The target is a MoaD/ThiS family protein from a Desulfurococcaceae archaeon.

Target sequence: MVKVRVTYIGSLADVLGLHTEVIEISSDNAVITVGELIKFLCLTRPSFKTFMGSVPLLHVFIDDKEASASDTLKEGDKVTLMPPLYEGG

Starting minibinder: HNNFFGKALSKKDKRAIRSAIVKILNRLDDYFDGISKKEYKELLKLLKKAYKKLKKAAKKSSPKEAKKKIKKVADKEYKKTKKEFKELIKKNKQ

Computed backbone of the complex, before any changes:
């Protein structure tokens, strides 16, 4: 079981109604990945699942470094979830 | 147009800008306890302004210099965002 602090940016914070929370996740695997965190949020937060279907991608950061789905999470990690920012000219 | 002052942002530059925004947010996390949803929305508006400034700075830079320029502008935007956000929080306290 791993506890991580998750912070939500932009419209994602609005959709969830909160800007940060501590998430406890466990896995049958010995390793908890970013991908598993995203699956957990989809399963446990219906508005997160709906939001994920409405965006082309979600940027994930461990501390301030962008991460991929296969990157591992450690106890006490800060995870930031960033939907696409305004890209128009 | 693109080759002198402005260029299309590379994937590397876009990633660096996103990381800079997250770093600004993380440097302000001491203020997250006790802030309201409205105050957080205002912080996110400030970060969007910072994002636009970082994007502009990267477009004006050569490919070799863009990362350094992004870092330099991000430090300025952090100080500006911190100042404006602290004033916002102060206004909302009694």
């Amino acid at each position: 079981m791993v506890k991580v602090r998750v912070t939500y940016i932009g419209s994602l914070a609005d959709v969830l109604g909160l800007h940060t929370e501590v998430i406890e996740i466990s896995s049958d695997n010995a390793v908890i990945t970013v991908g598993e965190l995203i699956k957990f949020l989809c399963l446990t937060r219906p508005s997160f699942k709906t939001f994920m279907g409405s965006v082309p991608l979600l940027h994930v950061f461990i501390d301030d470094k962008e991460a991929s789905a296969s990157d591992t999470l450690k106890e006490g990690d800060k995870v930031t979830l960033m939907p696409p920012l305004y890209e128009g000219g | 147009h693109n080759n002198f002052f402005g260029k299309a942002l590379s994937k590397k530059d876009k990633r660096a800008i996103r990381s800079a925004i997250v770093k600004i947010l993380n440097r302000l996390d001491d203020y997250f306890d006790g802030i309201s949803k409205k105050e957080y929305k205002e912080l996110l508006k400030l970060l969007k302004k910072a994002y636009k400034k970082l994007k502009k700075a990267a477009k004006k830079s050569s490919p070799k210099e863009a990362k350094k320029k992004i870092k330099k502008v991000a430090d300025k935007e952090y100080k500006k965002t911190k100042k404006e956000f602290k004033e916002l929080i102060k206004k909302n306290k009694q």

All structures and outcomes described here come from computational prediction, and none was measured experimentally.

The first mutant, R15→H/K41→N/K48→E, ranked worse than the starting design. In binder helix 1, H15 stayed against target E66 and added a hydrogen bond. In helix 2, however, N41 gave up the salt bridge to target D14, and E48 only grazed target Y86, where the lysine had packed. Those losses probably outweighed the gain.

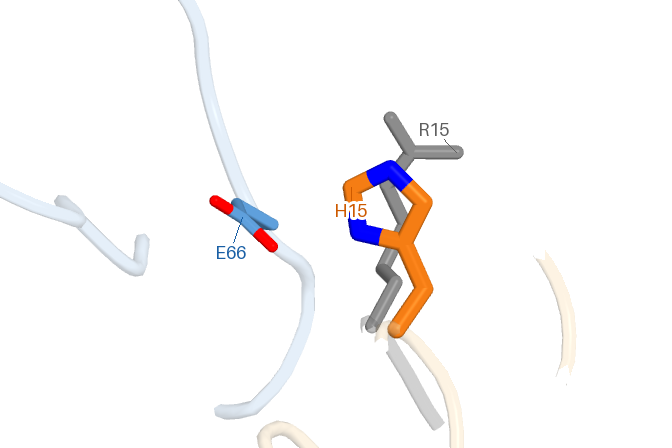
R15→H beside target E66, with the old side chain in gray, the new one in orange and target residues in blue. Here and below, any dashes link polar atoms that lie close in one sampled model; only those that persist from model to model count as bonds in the text.

R15→Y/R18→E/F32→K was predicted to destabilize the complex severely. No reliable binding mode emerged, so the new contacts could not be read. Binder R18 had hydrogen-bonded to target H59, lain against F61 and M82, and paired with E66. A glutamate there could repel E66, although the mutant also removed R15 from that same acid and F32 from target H19.

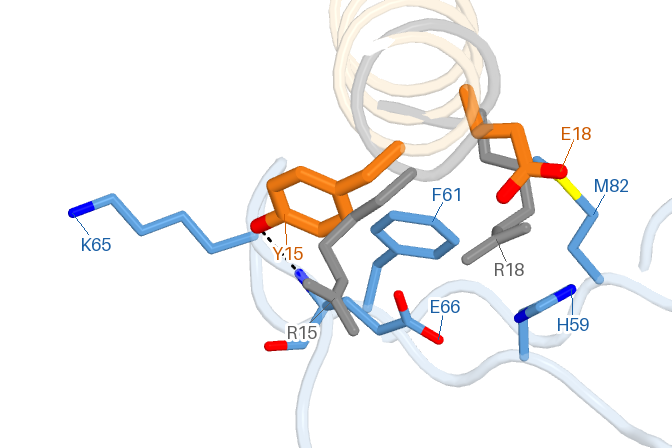
R18→E and R15→Y, with target H59, F61, K65, E66 and M82.

With R18→E/K41→L/K52→E, predicted binding was far weaker. Again the model could not place the binder with confidence. K52 had made no lasting contact, but the other mutations removed the partners of target E66 and D14. The repeated result cast suspicion on R18→E without isolating it.

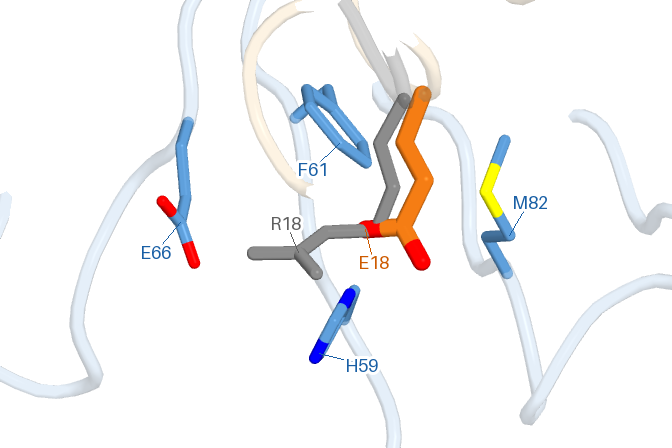
R18→E among target H59, F61, E66 and M82.

Y40→F/K41→M/K48→W ranked far worse. Without the tyrosine hydroxyl, binder F40 lost the hydrogen bond to the backbone of target Y8; it also left A13, keeping only H19. M41 could not form a salt bridge with target D14, though binder K37 took that over, and W48 merely brushed target L85 and Y86. Added hydrophobicity seemed a poor substitute for specific polar contacts.

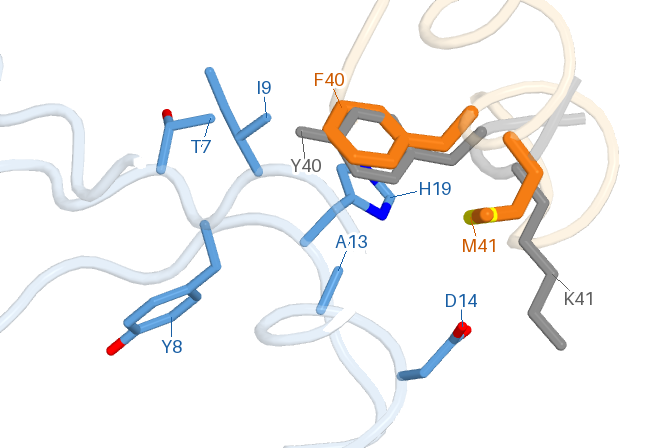
Y40→F and K41→M, with target T7, Y8, I9, A13, D14 and H19.

K37→M/L54→I was predicted to improve binding. Near the start of helix 2, K37 had touched target G17 and hydrogen-bonded to its backbone. Methionine surrendered that bond but spread across target A13, G17, L18 and H19, a patch that plausibly suited a flexible, nonpolar chain, while binder F32 lost its hold on H19. Position 54 stayed off the target, making M37 the likelier contributor. Both mutations were carried forward in the new running best.

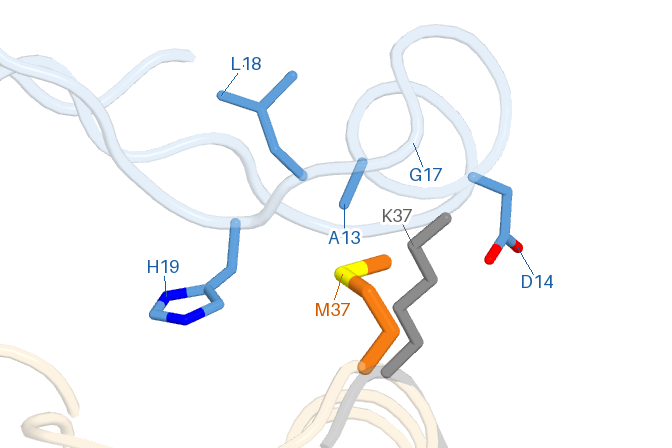
K37→M, with target A13, D14, G17, L18 and H19.

L25→H/Y51→L/K55→S ranked worse than the running best. Binder H25 kept the contact with target I9 and added T7. In helix 2, Y51 had packed on target Y86 and hydrogen-bonded to its backbone, while K55 had bonded to the backbone of G88 and G89. L51 reached only target L85, and S55 nothing lasting. New polar contacts from binder N26 and D30 apparently did not compensate for loosening the target's C-terminal tail.

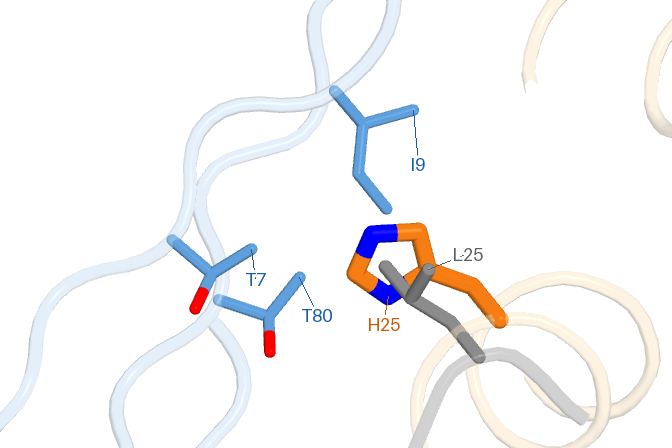
L25→H near target T7, I9 and T80.

R18→I/L25→R was predicted to impair binding greatly. Isoleucine still packed against target H59, F61 and M82, but lost the hydrogen bond to H59 and the salt bridges that R18 made with E66 and, in the running best, E87. Packing alone therefore seemed insufficient here. Binder R25 touched target T7 and I9, and putting a charge beside that isoleucine may have added to the cost.

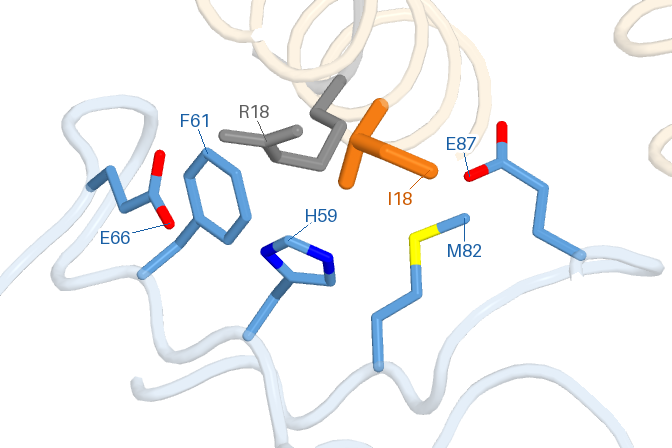
R18→I, with target H59, F61, E66, M82 and E87.

Predicted binding was weaker for F32→R/M37→N/L47→I. In the binder's loop, R32 gained a hydrogen bond to target T7, while position 47 remained marginal to target Y86. N37 bonded to the backbone of target G17, as lysine once had, but abandoned the methionine's broad packing. This again suggested that covering the patch mattered more than that bond.

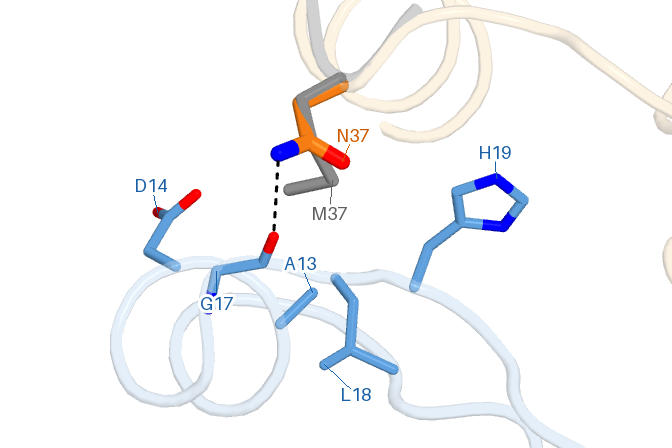
M37→N, with target A13, D14, G17, L18 and H19.

D29→E/K48→G/K55→Y left the ranking essentially unchanged. The longer E29, in helix 1, kept the salt bridge to target K78 and also packed against it. G48 lost most of the contact with target Y86, and Y55 gave up the backbone bonds to G88 and G89. Either gains and losses cancelled or these two lysines contributed little, and the running best stood.

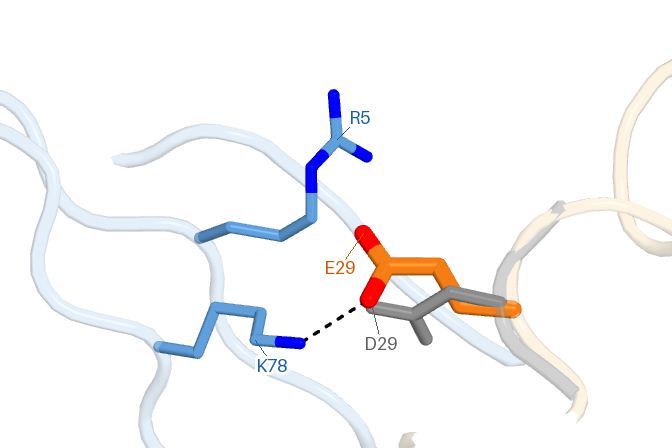
D29→E near target R5 and K78.

L47→Y/Y51→V/K55→H was predicted to destabilize the complex substantially. Binder Y47 hardly engaged target Y86, and H55 traded the bonds to G88 and G89 for one to the backbone of E87. The small V51 lost steady contact altogether. Since K55 had just been replaced with little net effect, the missing Y51 was the stronger suspect, though binder S19 and K23 also came away from target D64.

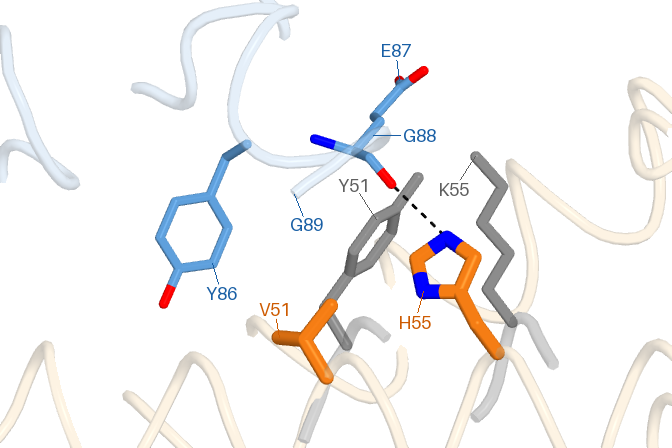
Y51→V and K55→H along target Y86, E87, G88 and G89.

S19→K/I35→H ranked worse. Binder S19, in helix 1, had hydrogen-bonded to the backbone of target D64, whereas lysine only skimmed D64 and F61, forming no salt bridge despite the nearby acid. In the loop, H35 exchanged packing on target H19 for a backbone hydrogen bond, and binder R18 lost target E87. A short hydroxyl side chain seemed the better fit at position 19.

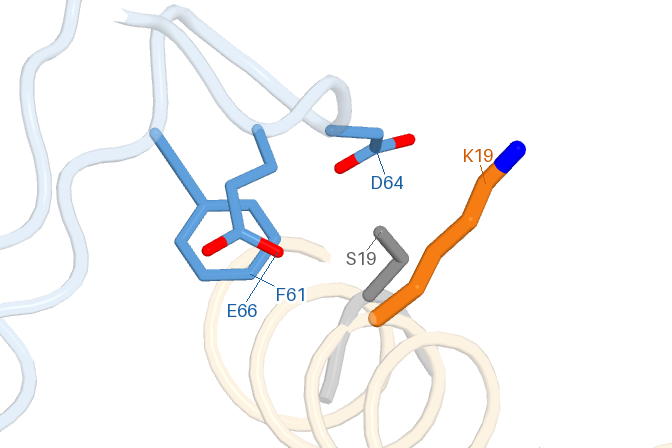
S19→K near target F61, D64 and E66.

K14→P/I21→A/D29→N was predicted to impair binding. The binder shifted on the target as A21 lost the isoleucine's packing against target M82 and Y86, and neutral N29 lost the salt bridge to K78, which binder D30 picked up. P14 made no steady contact, but proline could have disturbed helix 1. Any of these might have caused the shift.

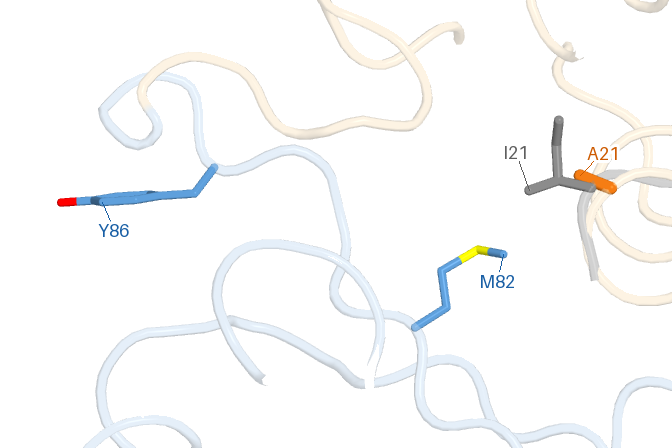
I21→A opposite target M82 and Y86.

For S19→K/Y51→D/K55→Q, predicted binding was weaker. Binder K19 again missed the backbone of target D64, and R18 again lost target E87. D51 offered no ring to lay against target Y86 and scarcely reached L85, while Q55 dropped the bonds to G88 and G89. The result fitted the earlier changes at 19 and 51 but could not separate their effects.

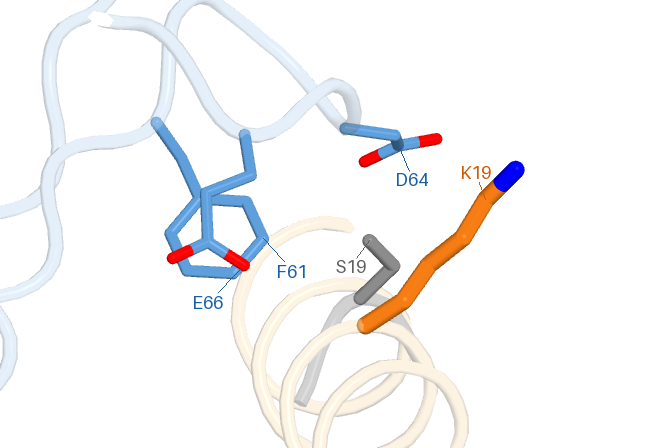
S19→K, with target F61, D64 and E66.

R18→S/K59→F ranked worse. Of the arginine's partners, serine retained only target F61, and packing by binder I21 and L44 also fell away. Binder position 59 went from brushing target G89 to no steady contact. The contacts did not explain why this mutant suffered less than the one carrying I18.

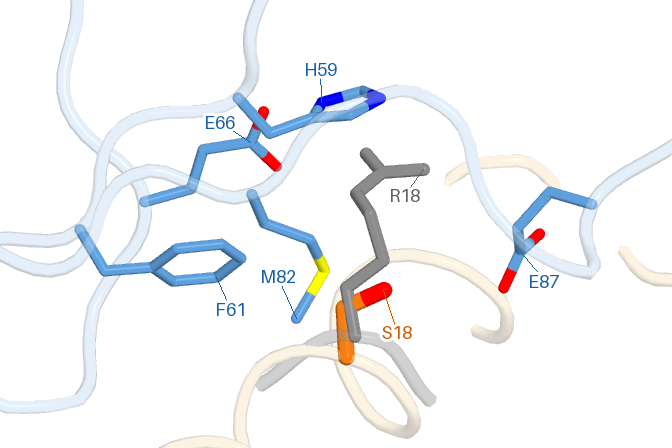
R18→S, with target H59, F61, E66, M82 and E87.

R18→H/M37→I/K59→R gave much weaker predicted binding. Binder H18 packed on target F61 and M82 but paired with neither acid and lost H59. The branched I37 kept target L18 and H19 while losing A13 and G17, and binder R59 stayed clear of the target. Thinner contacts on both helices probably combined to produce the drop.

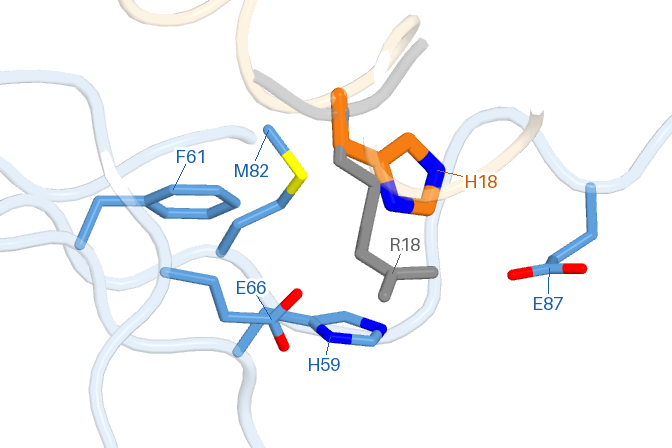
R18→H, with target H59, F61, E66, M82 and E87.

D29→E/D33→E/K41→R was predicted to stabilize the complex. Each mutation preserved its charge. Binder E29 kept the salt bridge to target K78 and now reached T7, both packing and hydrogen-bonding there. R41 maintained the bridge to target D14, E33 in the loop stayed off the target, and binder I35 gained a backbone bond to target H19. The glutamate's reach was a plausible benefit, but it had appeared earlier in a neutral mutant and could not take sole credit. All three mutations passed into the new running best.

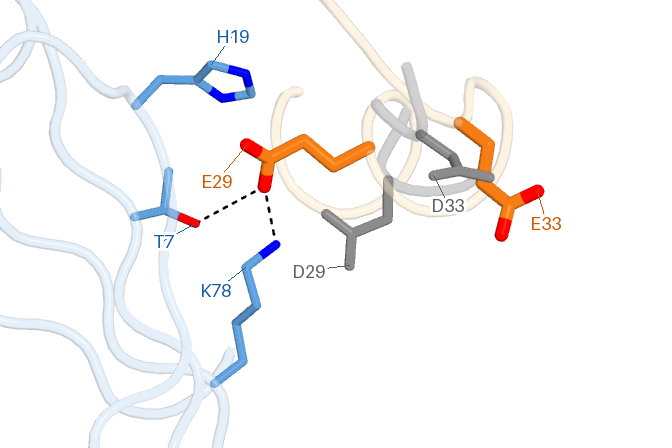
D29→E and D33→E, with target T7, H19 and K78.

With I21→V/K23→R, predicted binding stayed about the same. Binder position 21 touched the target only lightly before and after. R23 added a salt bridge to target D64, but binder K48 and Y51 lost their packing on target Y86, perhaps offsetting it. Neither mutation was kept.

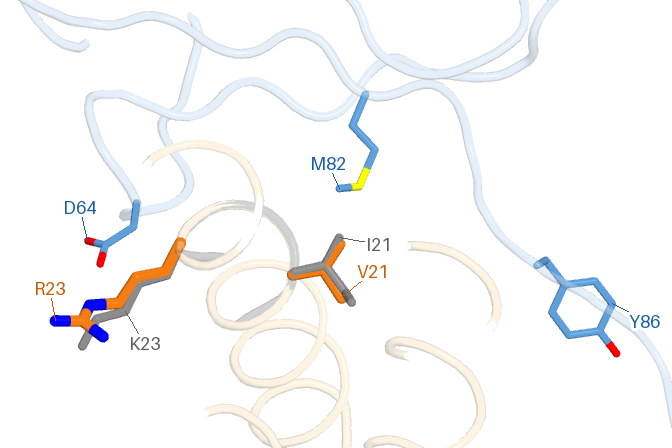
K23→R and I21→V, with target D64, M82 and Y86.

The best design overall carried D29→E/D33→E/K37→M/K41→R/L54→I. It ranked far better than the start, and its interface was predicted with confidence.

Final sequence: HNNFFGKALSKKDKRAIRSAIVKILNRLEDYFEGISMKEYRELLKLLKKAYKKIKKAAKKSSPKEAKKKIKKVADKEYKKTKKEFKELIKKNKQ

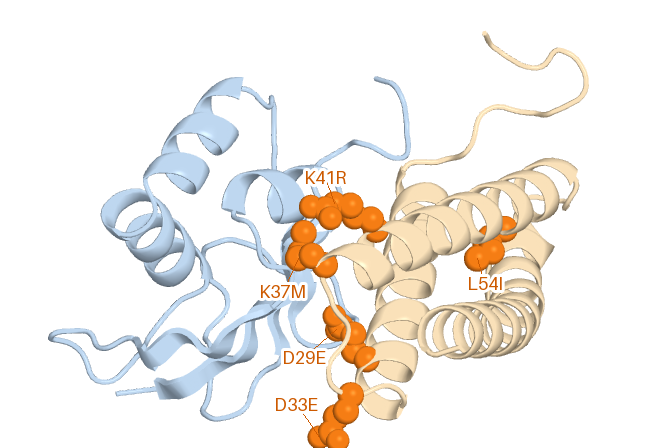
The final complex, with the target in pale blue, the binder in pale orange and side chains that differ from the start as orange spheres.

Although mutations were never tested singly, the predictions favored a consistent arrangement. On binder helix 1, they favored arginine at 18, packing over target H59, F61 and M82 while pairing with E66; every mutant that replaced it ranked lower. Around it, a small hydroxyl at 19 and an amide at 26 bonded to the backbone of target D64 and D63, nonpolar V22 and L25 covered target F61, T80 and I9, and a long acid at 29 spanned target K78 and T7.

On helix 2, the predictions favored methionine at 37 over the target's A13 and G17–H19 patch, a positive charge at 41 for target D14, and tyrosines at 40 and 51, which combined packing with hydrogen bonds to the backbone of target Y8 and Y86. Binder positions 23, 48 and 55 appeared more tolerant. The changes to avoid, by these predictions, were an acid or any shorter residue at 18, lysine at 19, a shorter or branched residue at 37, a neutral residue at 41, and the loss of either tyrosine.